# Mutating a minibinder against the protease Prp

A tyrosine in a surface loop marks the site of interest on the target, the ribosomal processing cysteine protease Prp from the Terrabacteria group. The site also takes in a neighboring leucine and strands bearing hydrophobic and charged side chains.

Target sequence: MINVVITTIDEEILKIRIKGHAYSGEPGHDLVCAGVSAVSIGALNSLHEVDTAFKVTVEDGLVEIVPLYRPSYENKIVLQVLITSLKTIAESYGKYVQIREERRAQA

Starting binder, 94 residues: MNENLTEEERDERLDEFFAFYSPAIRALIKTLLKLTGGNMAYAAGFEIADEIEENIDITDEEAVFNAVKSKNAPISREIFDEAYKKGMEALAAQ

The two are predicted to dock like this:
């Protein structure tokens, strides 16, 4: 299963974490993993100044995005498209992708 | 941050956000967030606060500066010096 956690404070994104594997098919035939990877990597490649504006972790079965600067207008749109895309996948493939939204008042 | 908040309301929200850190760490991070004009993300503030609390003696000014710089590299020494001063004033007031 892929677990997506979106953490916010006062509506500002603190972290987007995409962790796990869908196991929706054999290796090379896992459409859910392919879809999640495509929207995730596409978002990372669309973010402006990503190497300085974000702390990004990409490992096998993990993508984690942490803003270091308040996102520009363009980067807010990219992150929103990512979130909406992940929710869209989860609507059709809820057995394989779960979305959790965490609102925090403090660390 | 909501642009319609007063300075007092913004300060109160920052106190809430960093409530479980020491007064020195809280004063340091709040000042960084204010002086960067809101350009520094809250997540960077939390990461700096965690690094200081877990791994750094806050009285080691250069270690604190390096931690801050690693999460918000374009910060000037002048901005850091003012934030560090506020942190040390809060430490002394305990």
């Amino acid at each position: 299963m892929i677990n997506v956690v979106i953490t916010t404070i006062d509506e500002e994104i603190l972290k987007i974490r995409i962790k796990g594997h869908a196991y929706s098919g054999e290796p090379g035939h896992d459409l859910v993993c392919a879809g999640v990877s495509a929207v995730s990597i596409g978002a990372l490649n669309s973010l402006h100044e990503v190497d300085t504006a974000f702390k990004v972790t990409v490992e096998d079965g993990l993508v984690e995005i942490v803003p270091l600067y308040r996102p520009s207008y363009e980067n807010k749109i990219v992150l929103q498209v990512l979130i909406t895309s992940l929710k869209t996948i989860a609507e059709s493939y809820g057995k394989y992708v779960q979305i959790r939204e965490e609102r925090r008042a403090q660390a | 941050m909501n642009e319609n908040l007063t300075e007092e309301e913004r300060d109160e929200r920052l106190d809430e956000f960093f409530a479980f850190y020491s007064p020195a760490i809280r004063a340091l991070i709040k000042t960084l967030l204010k002086l960067t004009g809101g350009n520094m993300a809250y997540a960077a503030g939390f990461e700096i606060a965690d690094e200081i609390e877990e791994n750094i003696d806050i009285t080691d000014e250069e270690a604190v500066f390096n931690a801050v710089k690693s999460k918000n590299a374009p910060i000037s020494r002048e901005i850091f010096d003012e934030a560090y001063k506020k942190g040390m004033e809060a430490l002394a007031a305990q």

All structures and effects on binding here are computed, so treat them as plausible estimates and not as measurements.

At the start, binder F17, Y42, A43 and F46 gather around target I9 and L14. Binder N39 and A41 form backbone hydrogen bonds with target R70 and L68, on either side of the tyrosine, Y69. Salt bridges join binder R13 to target D10 and binder E47 to target K55. Every mutation is in the binder, and each mutant is built on and compared with the template, the best design so far.

Mutant 1. With F20E, the model suggests, the binder may well bind the target more avidly. The phenylalanine at this loop position has no steady partner, whereas glutamate forms a salt bridge with target R104. Binder Y21 and F46 also engage that arginine, and binder N72 gains a hydrogen bond to the backbone of target L68. The new charge pair is the likeliest benefit, and F20E enters the template.

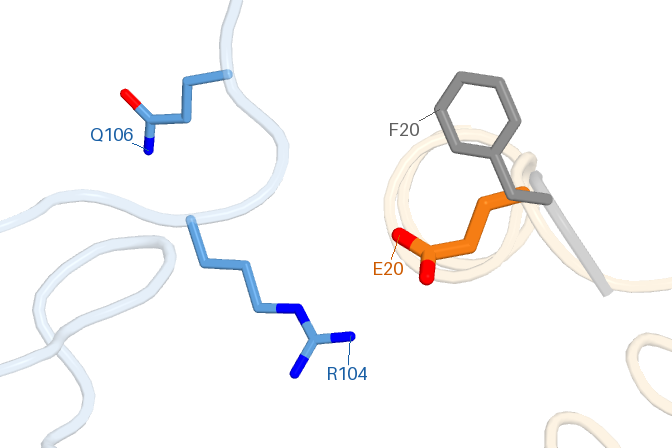
F20E, with the old side chain in gray, the new one in orange, and target R104 and Q106 in blue. The close-ups each come from a single predicted structure, whose polar contacts are dashed; a bond that most other predictions lack is treated as absent in the text.

Mutant 2. Once E47I is in the sequence, affinity is predicted to be lower. This helix 3 position loses its salt bridge to target K55, and isoleucine only grazes target K55, V66 and L68. Hydrogen bonds from binder Y21 to target R104 and binder Y42 to target E12 also go. The exchange seems to return too little, so the template stands.

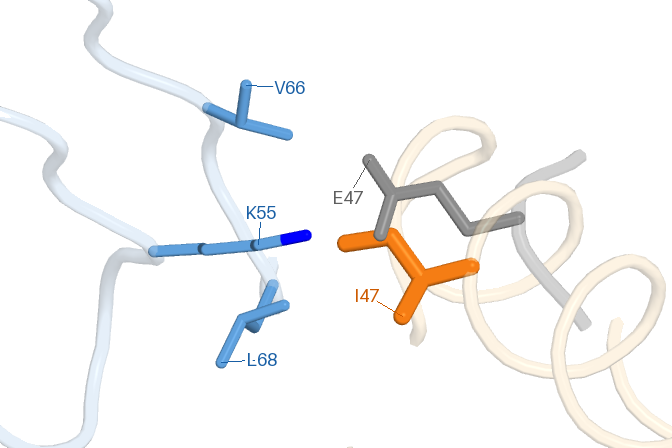
E47I beside target K55, V66 and L68.

Mutant 3. E47W seems to hurt predicted binding. Tryptophan is large enough to rest against target K55 and L68, but cannot form glutamate's salt bridge. Binder N72 also loses its contacts with target L68 and Y69. The added bulk apparently fails to repay these losses, and E47 stays.

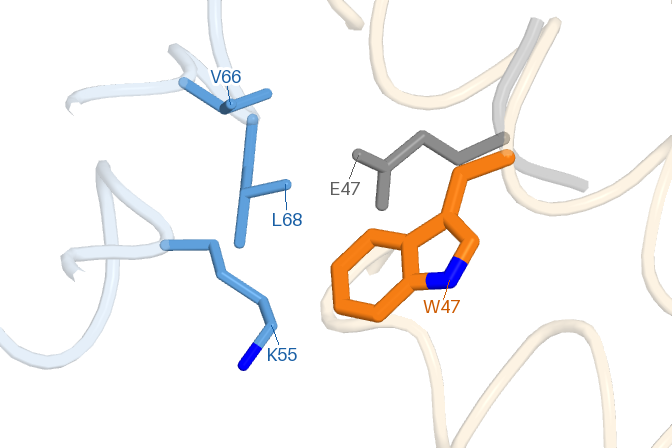
E47W beside target K55, V66 and L68.

Mutant 4. R13K+N72Y appears to improve modelled binding greatly. In helix 1, lysine keeps the salt bridge to target D10 and adds packing against it. In the binder loop, tyrosine replaces asparagine against target Y69, giving up the hydrogen bond to target L68; binder Y21 also loses its bond to target R104. Contact between two aromatic rings could explain the gain, but neither mutation is tested alone. Both are carried forward.

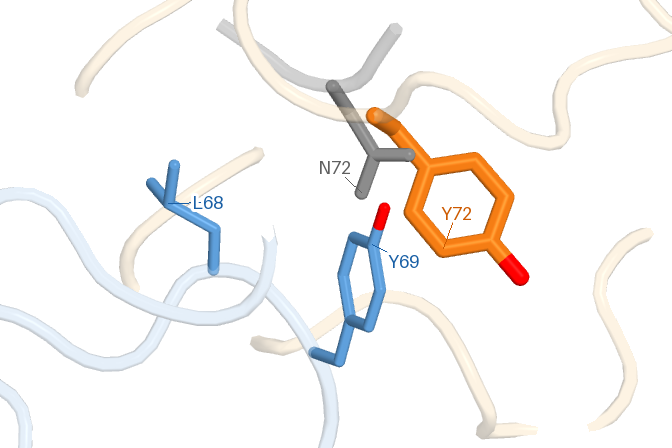
N72Y beside target L68 and Y69.

Mutant 5. With F17M+F46W, the binder is expected to bind far less avidly. In helix 1, methionine retains target I9 but loses D10. In helix 3, tryptophan retains target L14 but loses I9 and R104, and the salt bridge from binder E20 disappears too. Both replacements are hydrophobic, which suggests that shape matters on this patch. The template keeps its phenylalanines.

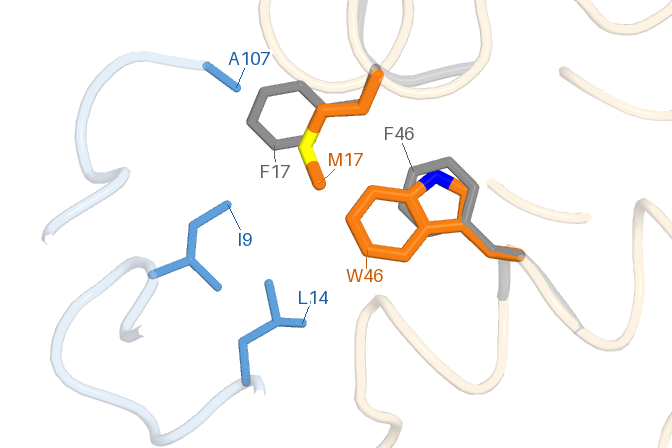
F17M+F46W near target I9, L14 and A107, with the old binder laid onto the new pose.

Mutant 6. Once N39S+F46L is in place, computed affinity is much lower. Serine preserves the binder loop's backbone hydrogen bond to target R70. Leucine, smaller than phenylalanine, reaches target L14 but no longer I9 or R104, and binder E20 loses its salt bridge. The contacts point toward position 46, though the pair cannot prove it. Neither mutation is kept.

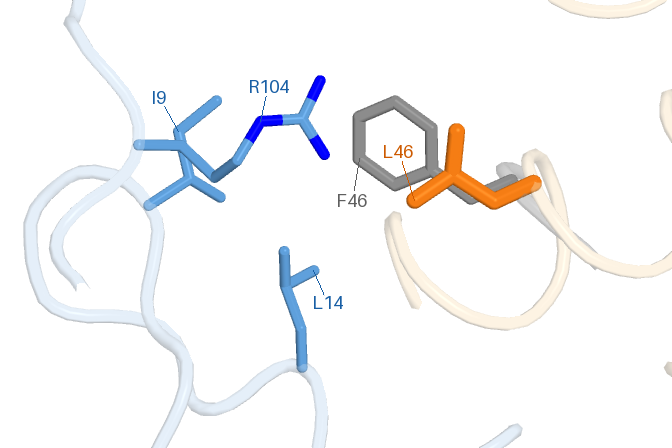
F46L among target I9, L14 and R104.

Mutant 7. K13R+E47L seems to matter little for predicted binding. Arginine keeps the salt bridge to target D10, while leucine gives up the one to target K55 and makes only glancing contact. Binder K71 is no longer close to that lysine, which may offset the loss. The E47 bridge thus looks dispensable in this combination, but the template is unchanged.

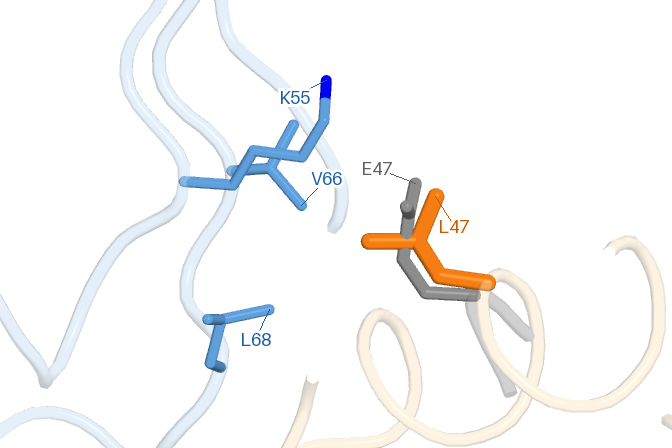
E47L beside target K55, V66 and L68.

Mutant 8. A41T+K71S appears to improve computed binding. Threonine keeps alanine's loop contacts with target P67, L68 and Y69, and its hydroxyl adds hydrogen bonds to the backbone of the first two. In helix 4, serine removes a positive charge that sat near target K55. Better hydrogen bonding, less repulsion or both could be responsible, and the pair joins the template.

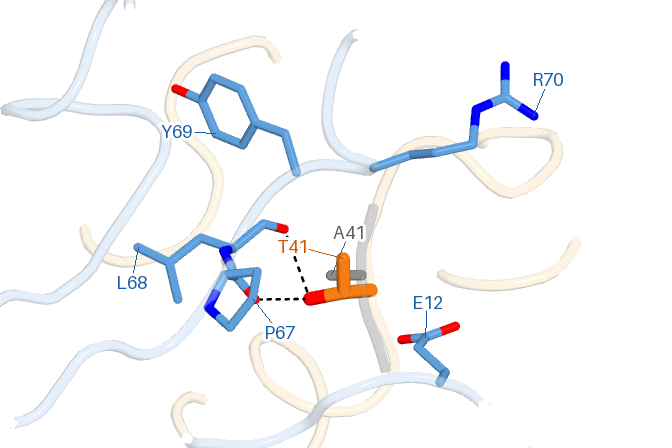
A41T with target E12, P67, L68, Y69 and R70.

Mutant 9. With K13S+F46I, the binder is predicted to hold the target far less avidly. The short, neutral serine loses the salt bridge to target D10. Isoleucine leaves target I9 and L14 and merely brushes R104. A charge pair and a hydrophobic anchor vanish together, so their costs cannot be separated, and both mutations are dropped.

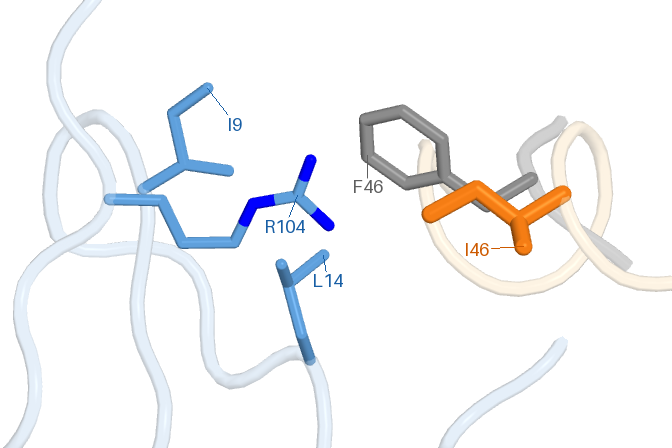
F46I among target I9, L14 and R104.

Mutant 10. Once P74V is in the sequence, expected affinity is about the same. Valine lies against target Y69 just as proline does, so this loop contact probably does not depend on proline's ring. The template retains P74.

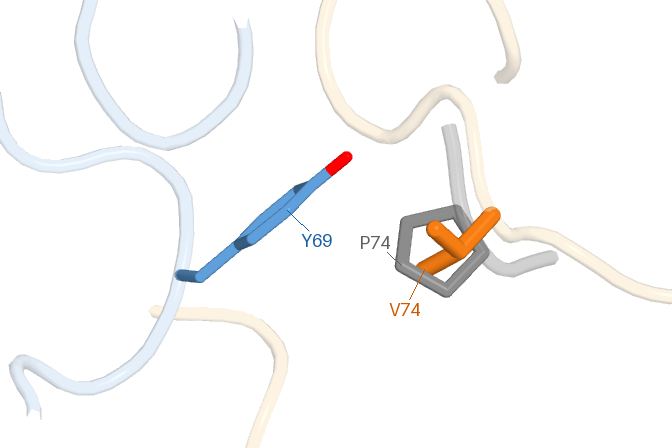
P74V beside target Y69.

Mutant 11. N39S+Y42Q seems to hurt modelled binding severely. In the template, N39 bonds to the backbone of target R70, while Y42 in helix 3 covers target I9 and E12. The mutant cannot be placed reliably, so its contacts are unknown. Losing the aromatic ring is a plausible cause, although N39S may contribute. Neither is adopted.

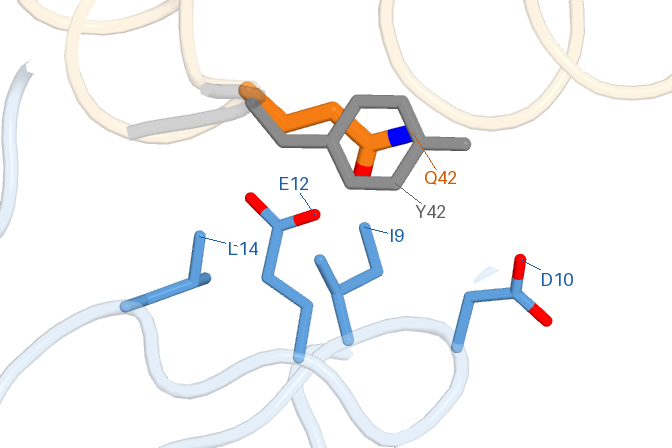
Y42Q near target I9, D10, E12 and L14, with the mutant laid onto the template's pose.

Mutant 12. F17R+F46L appears to impair predicted binding greatly. Arginine abandons target I9, D10 and Q106 and only skims A105 and A107, while leucine finds no lasting contact. The bridge from binder E20 to target R104 also breaks. Uncovering much of the hydrophobic patch probably explains the result, and the template stands.

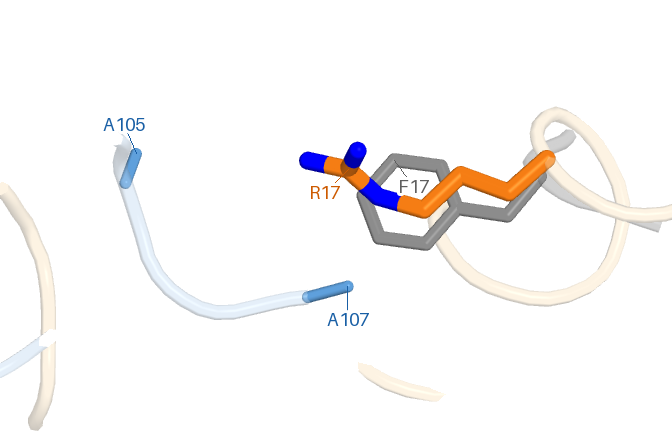
F17R near target A105 and A107, with the old binder laid onto the new pose.

Mutant 13. With N39K+S71V, the binder is expected to bind much as before. Position 39 bonds to target R70 through its backbone, which lysine supplies as well as asparagine. Valine turns serine's light touch on target L68 into packing, without evident net benefit. Neither mutation is carried forward.

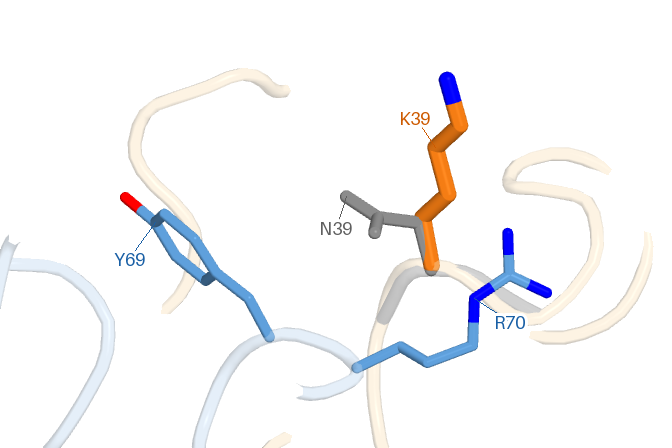
N39K beside target Y69 and R70.

Mutant 14. Once K13R+F17E is introduced, predicted affinity is much lower. Arginine maintains the salt bridge to target D10, but glutamate loses phenylalanine's contacts with target I9 and D10, keeping only Q106. An acid is presumably a poor neighbor for an isoleucine and another acid. The template is unchanged.

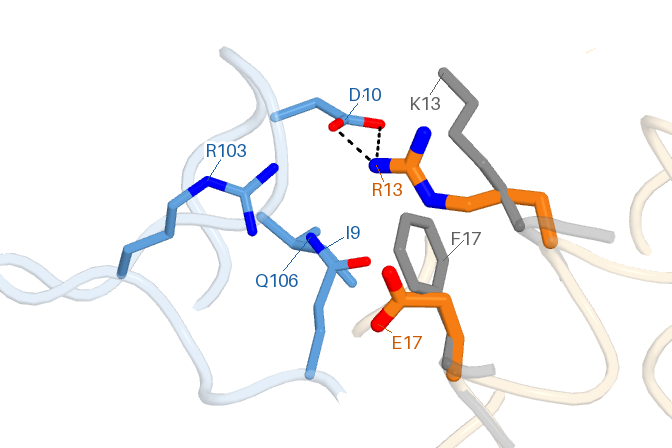
K13R+F17E with target I9, D10, R103 and Q106.

Mutant 15. F17L+A73V seems to hurt computed binding. Leucine still meets target I9 but misses D10 and Q106, and binder E20 loses its salt bridge. In the binder loop, alanine only brushes target Y69, whereas valine settles against target T52. That addition apparently cannot make up for the lost contacts, and the pair is set aside.

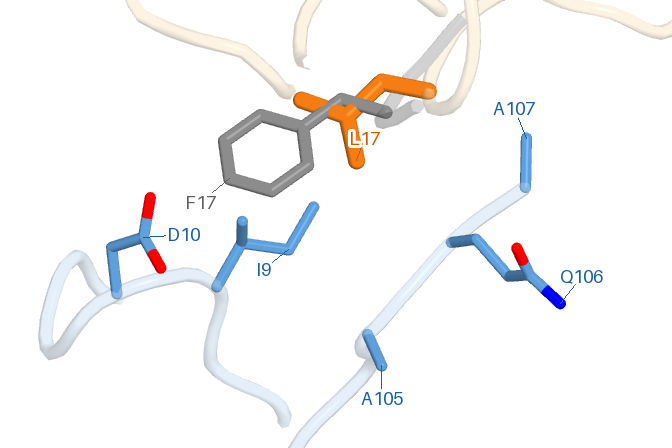
F17L with target I9, D10, A105, Q106 and A107.

Mutant 16. A43K+A73T appears to impair modelled binding severely. In the template, A43 in helix 3 sits against target L14, and A73 lies at the fringe of target Y69. A long, charged lysine may not fit where that methyl group meets the leucine, but there is no trustworthy structure of the mutant to confirm this. Both alanines stay.

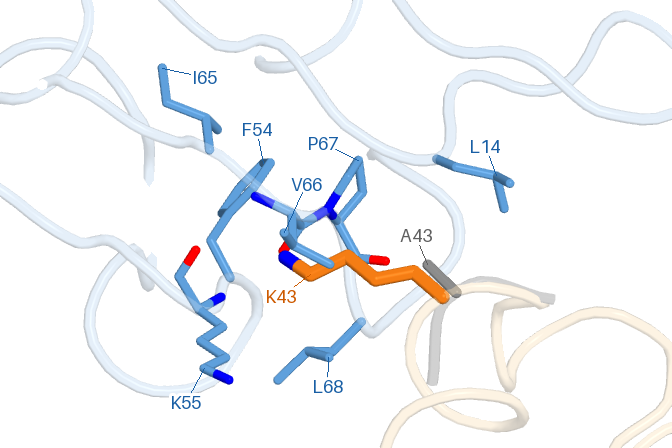
A43K near target L14, F54, K55 and I65 through L68, with the mutant laid onto the template's pose.

Mutant 17. With Y42K+F46Q, the binder is predicted to bind far less avidly. Two helix 3 rings that share target I9, and between them reach target E12, L14 and R104, become flexible polar chains. No dependable binding arrangement emerges, so lost hydrophobic packing is only an inference. The template stands.

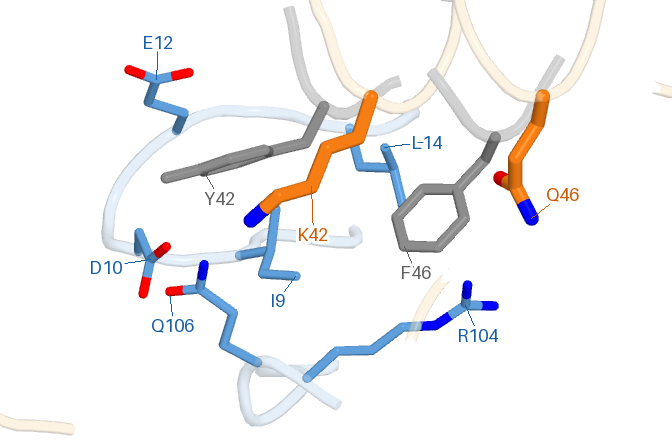
Y42K+F46Q with target I9, D10, E12, L14, R104 and Q106.

Mutant 18. Once F46Q alone is in the sequence, computed affinity is much lower. Glutamine loses target I9 and L14 and scarcely reaches R104. Binder F17 picks up target L14 while losing D10 and Q106, and binder E20 loses its salt bridge. This mutant isolates position 46, whose ring seems both to cover the patch and to support nearby contacts. F46 stays.

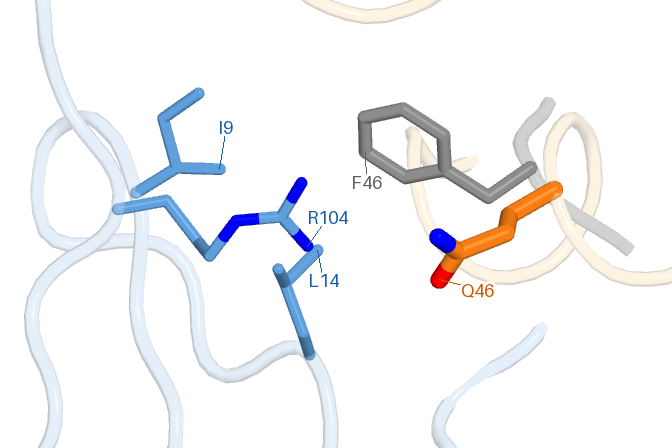
F46Q among target I9, L14 and R104.

Mutant 19. P74I seems to make little difference to predicted binding. Isoleucine rests on target Y69 as proline and valine do, suggesting that extra hydrophobic bulk earns nothing at this loop position. The template keeps proline.

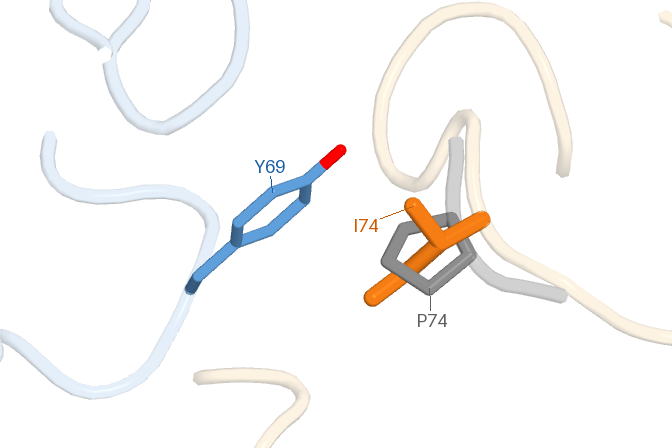
P74I beside target Y69.

The best design overall is mutant 8, which carries R13K+F20E+A41T+K71S+N72Y. It is predicted to bind far better than the start, and its interface is modelled with confidence.

Final sequence: MNENLTEEERDEKLDEFFAEYSPAIRALIKTLLKLTGGNMTYAAGFEIADEIEENIDITDEEAVFNAVKSSYAPISREIFDEAYKKGMEALAAQ

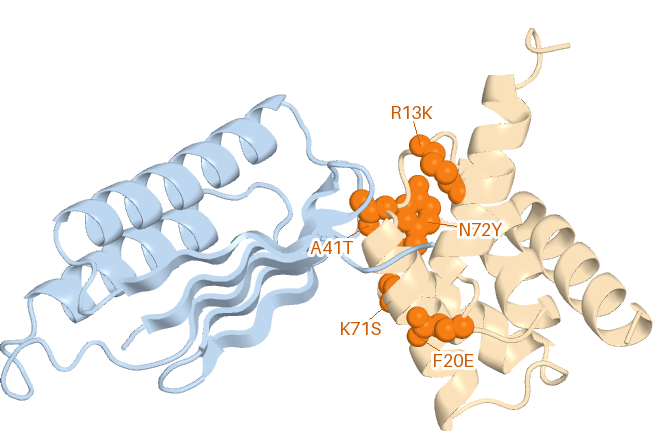
The final complex, with the target in pale blue, the binder in pale orange, and side chains that differ from the start as orange spheres.

The predictions favor, above all, a close hydrophobic fit over target I9 and L14, supplied by binder F17, Y42 and F46 with a small A43 among them. The evidence is firmest for F46, since the others change only in pairs. Around this core, they favor complementary charges: lysine or arginine at binder position 13 for target D10, glutamate at 20 for target R104 and, less strictly, glutamate at 47 for target K55.

Along the target loop from P67 to R70, the favored binder has threonine at 41 for hydrogen bonds, an uncharged residue at 71 and tyrosine at 72, each introduced alongside another mutation. Binder position 39 works through its backbone, and 74 accepts proline, valine or isoleucine. The predictions argue against putting polar or charged side chains into the hydrophobic core, and against assuming that another hydrophobic residue, larger or smaller, can stand in for either phenylalanine.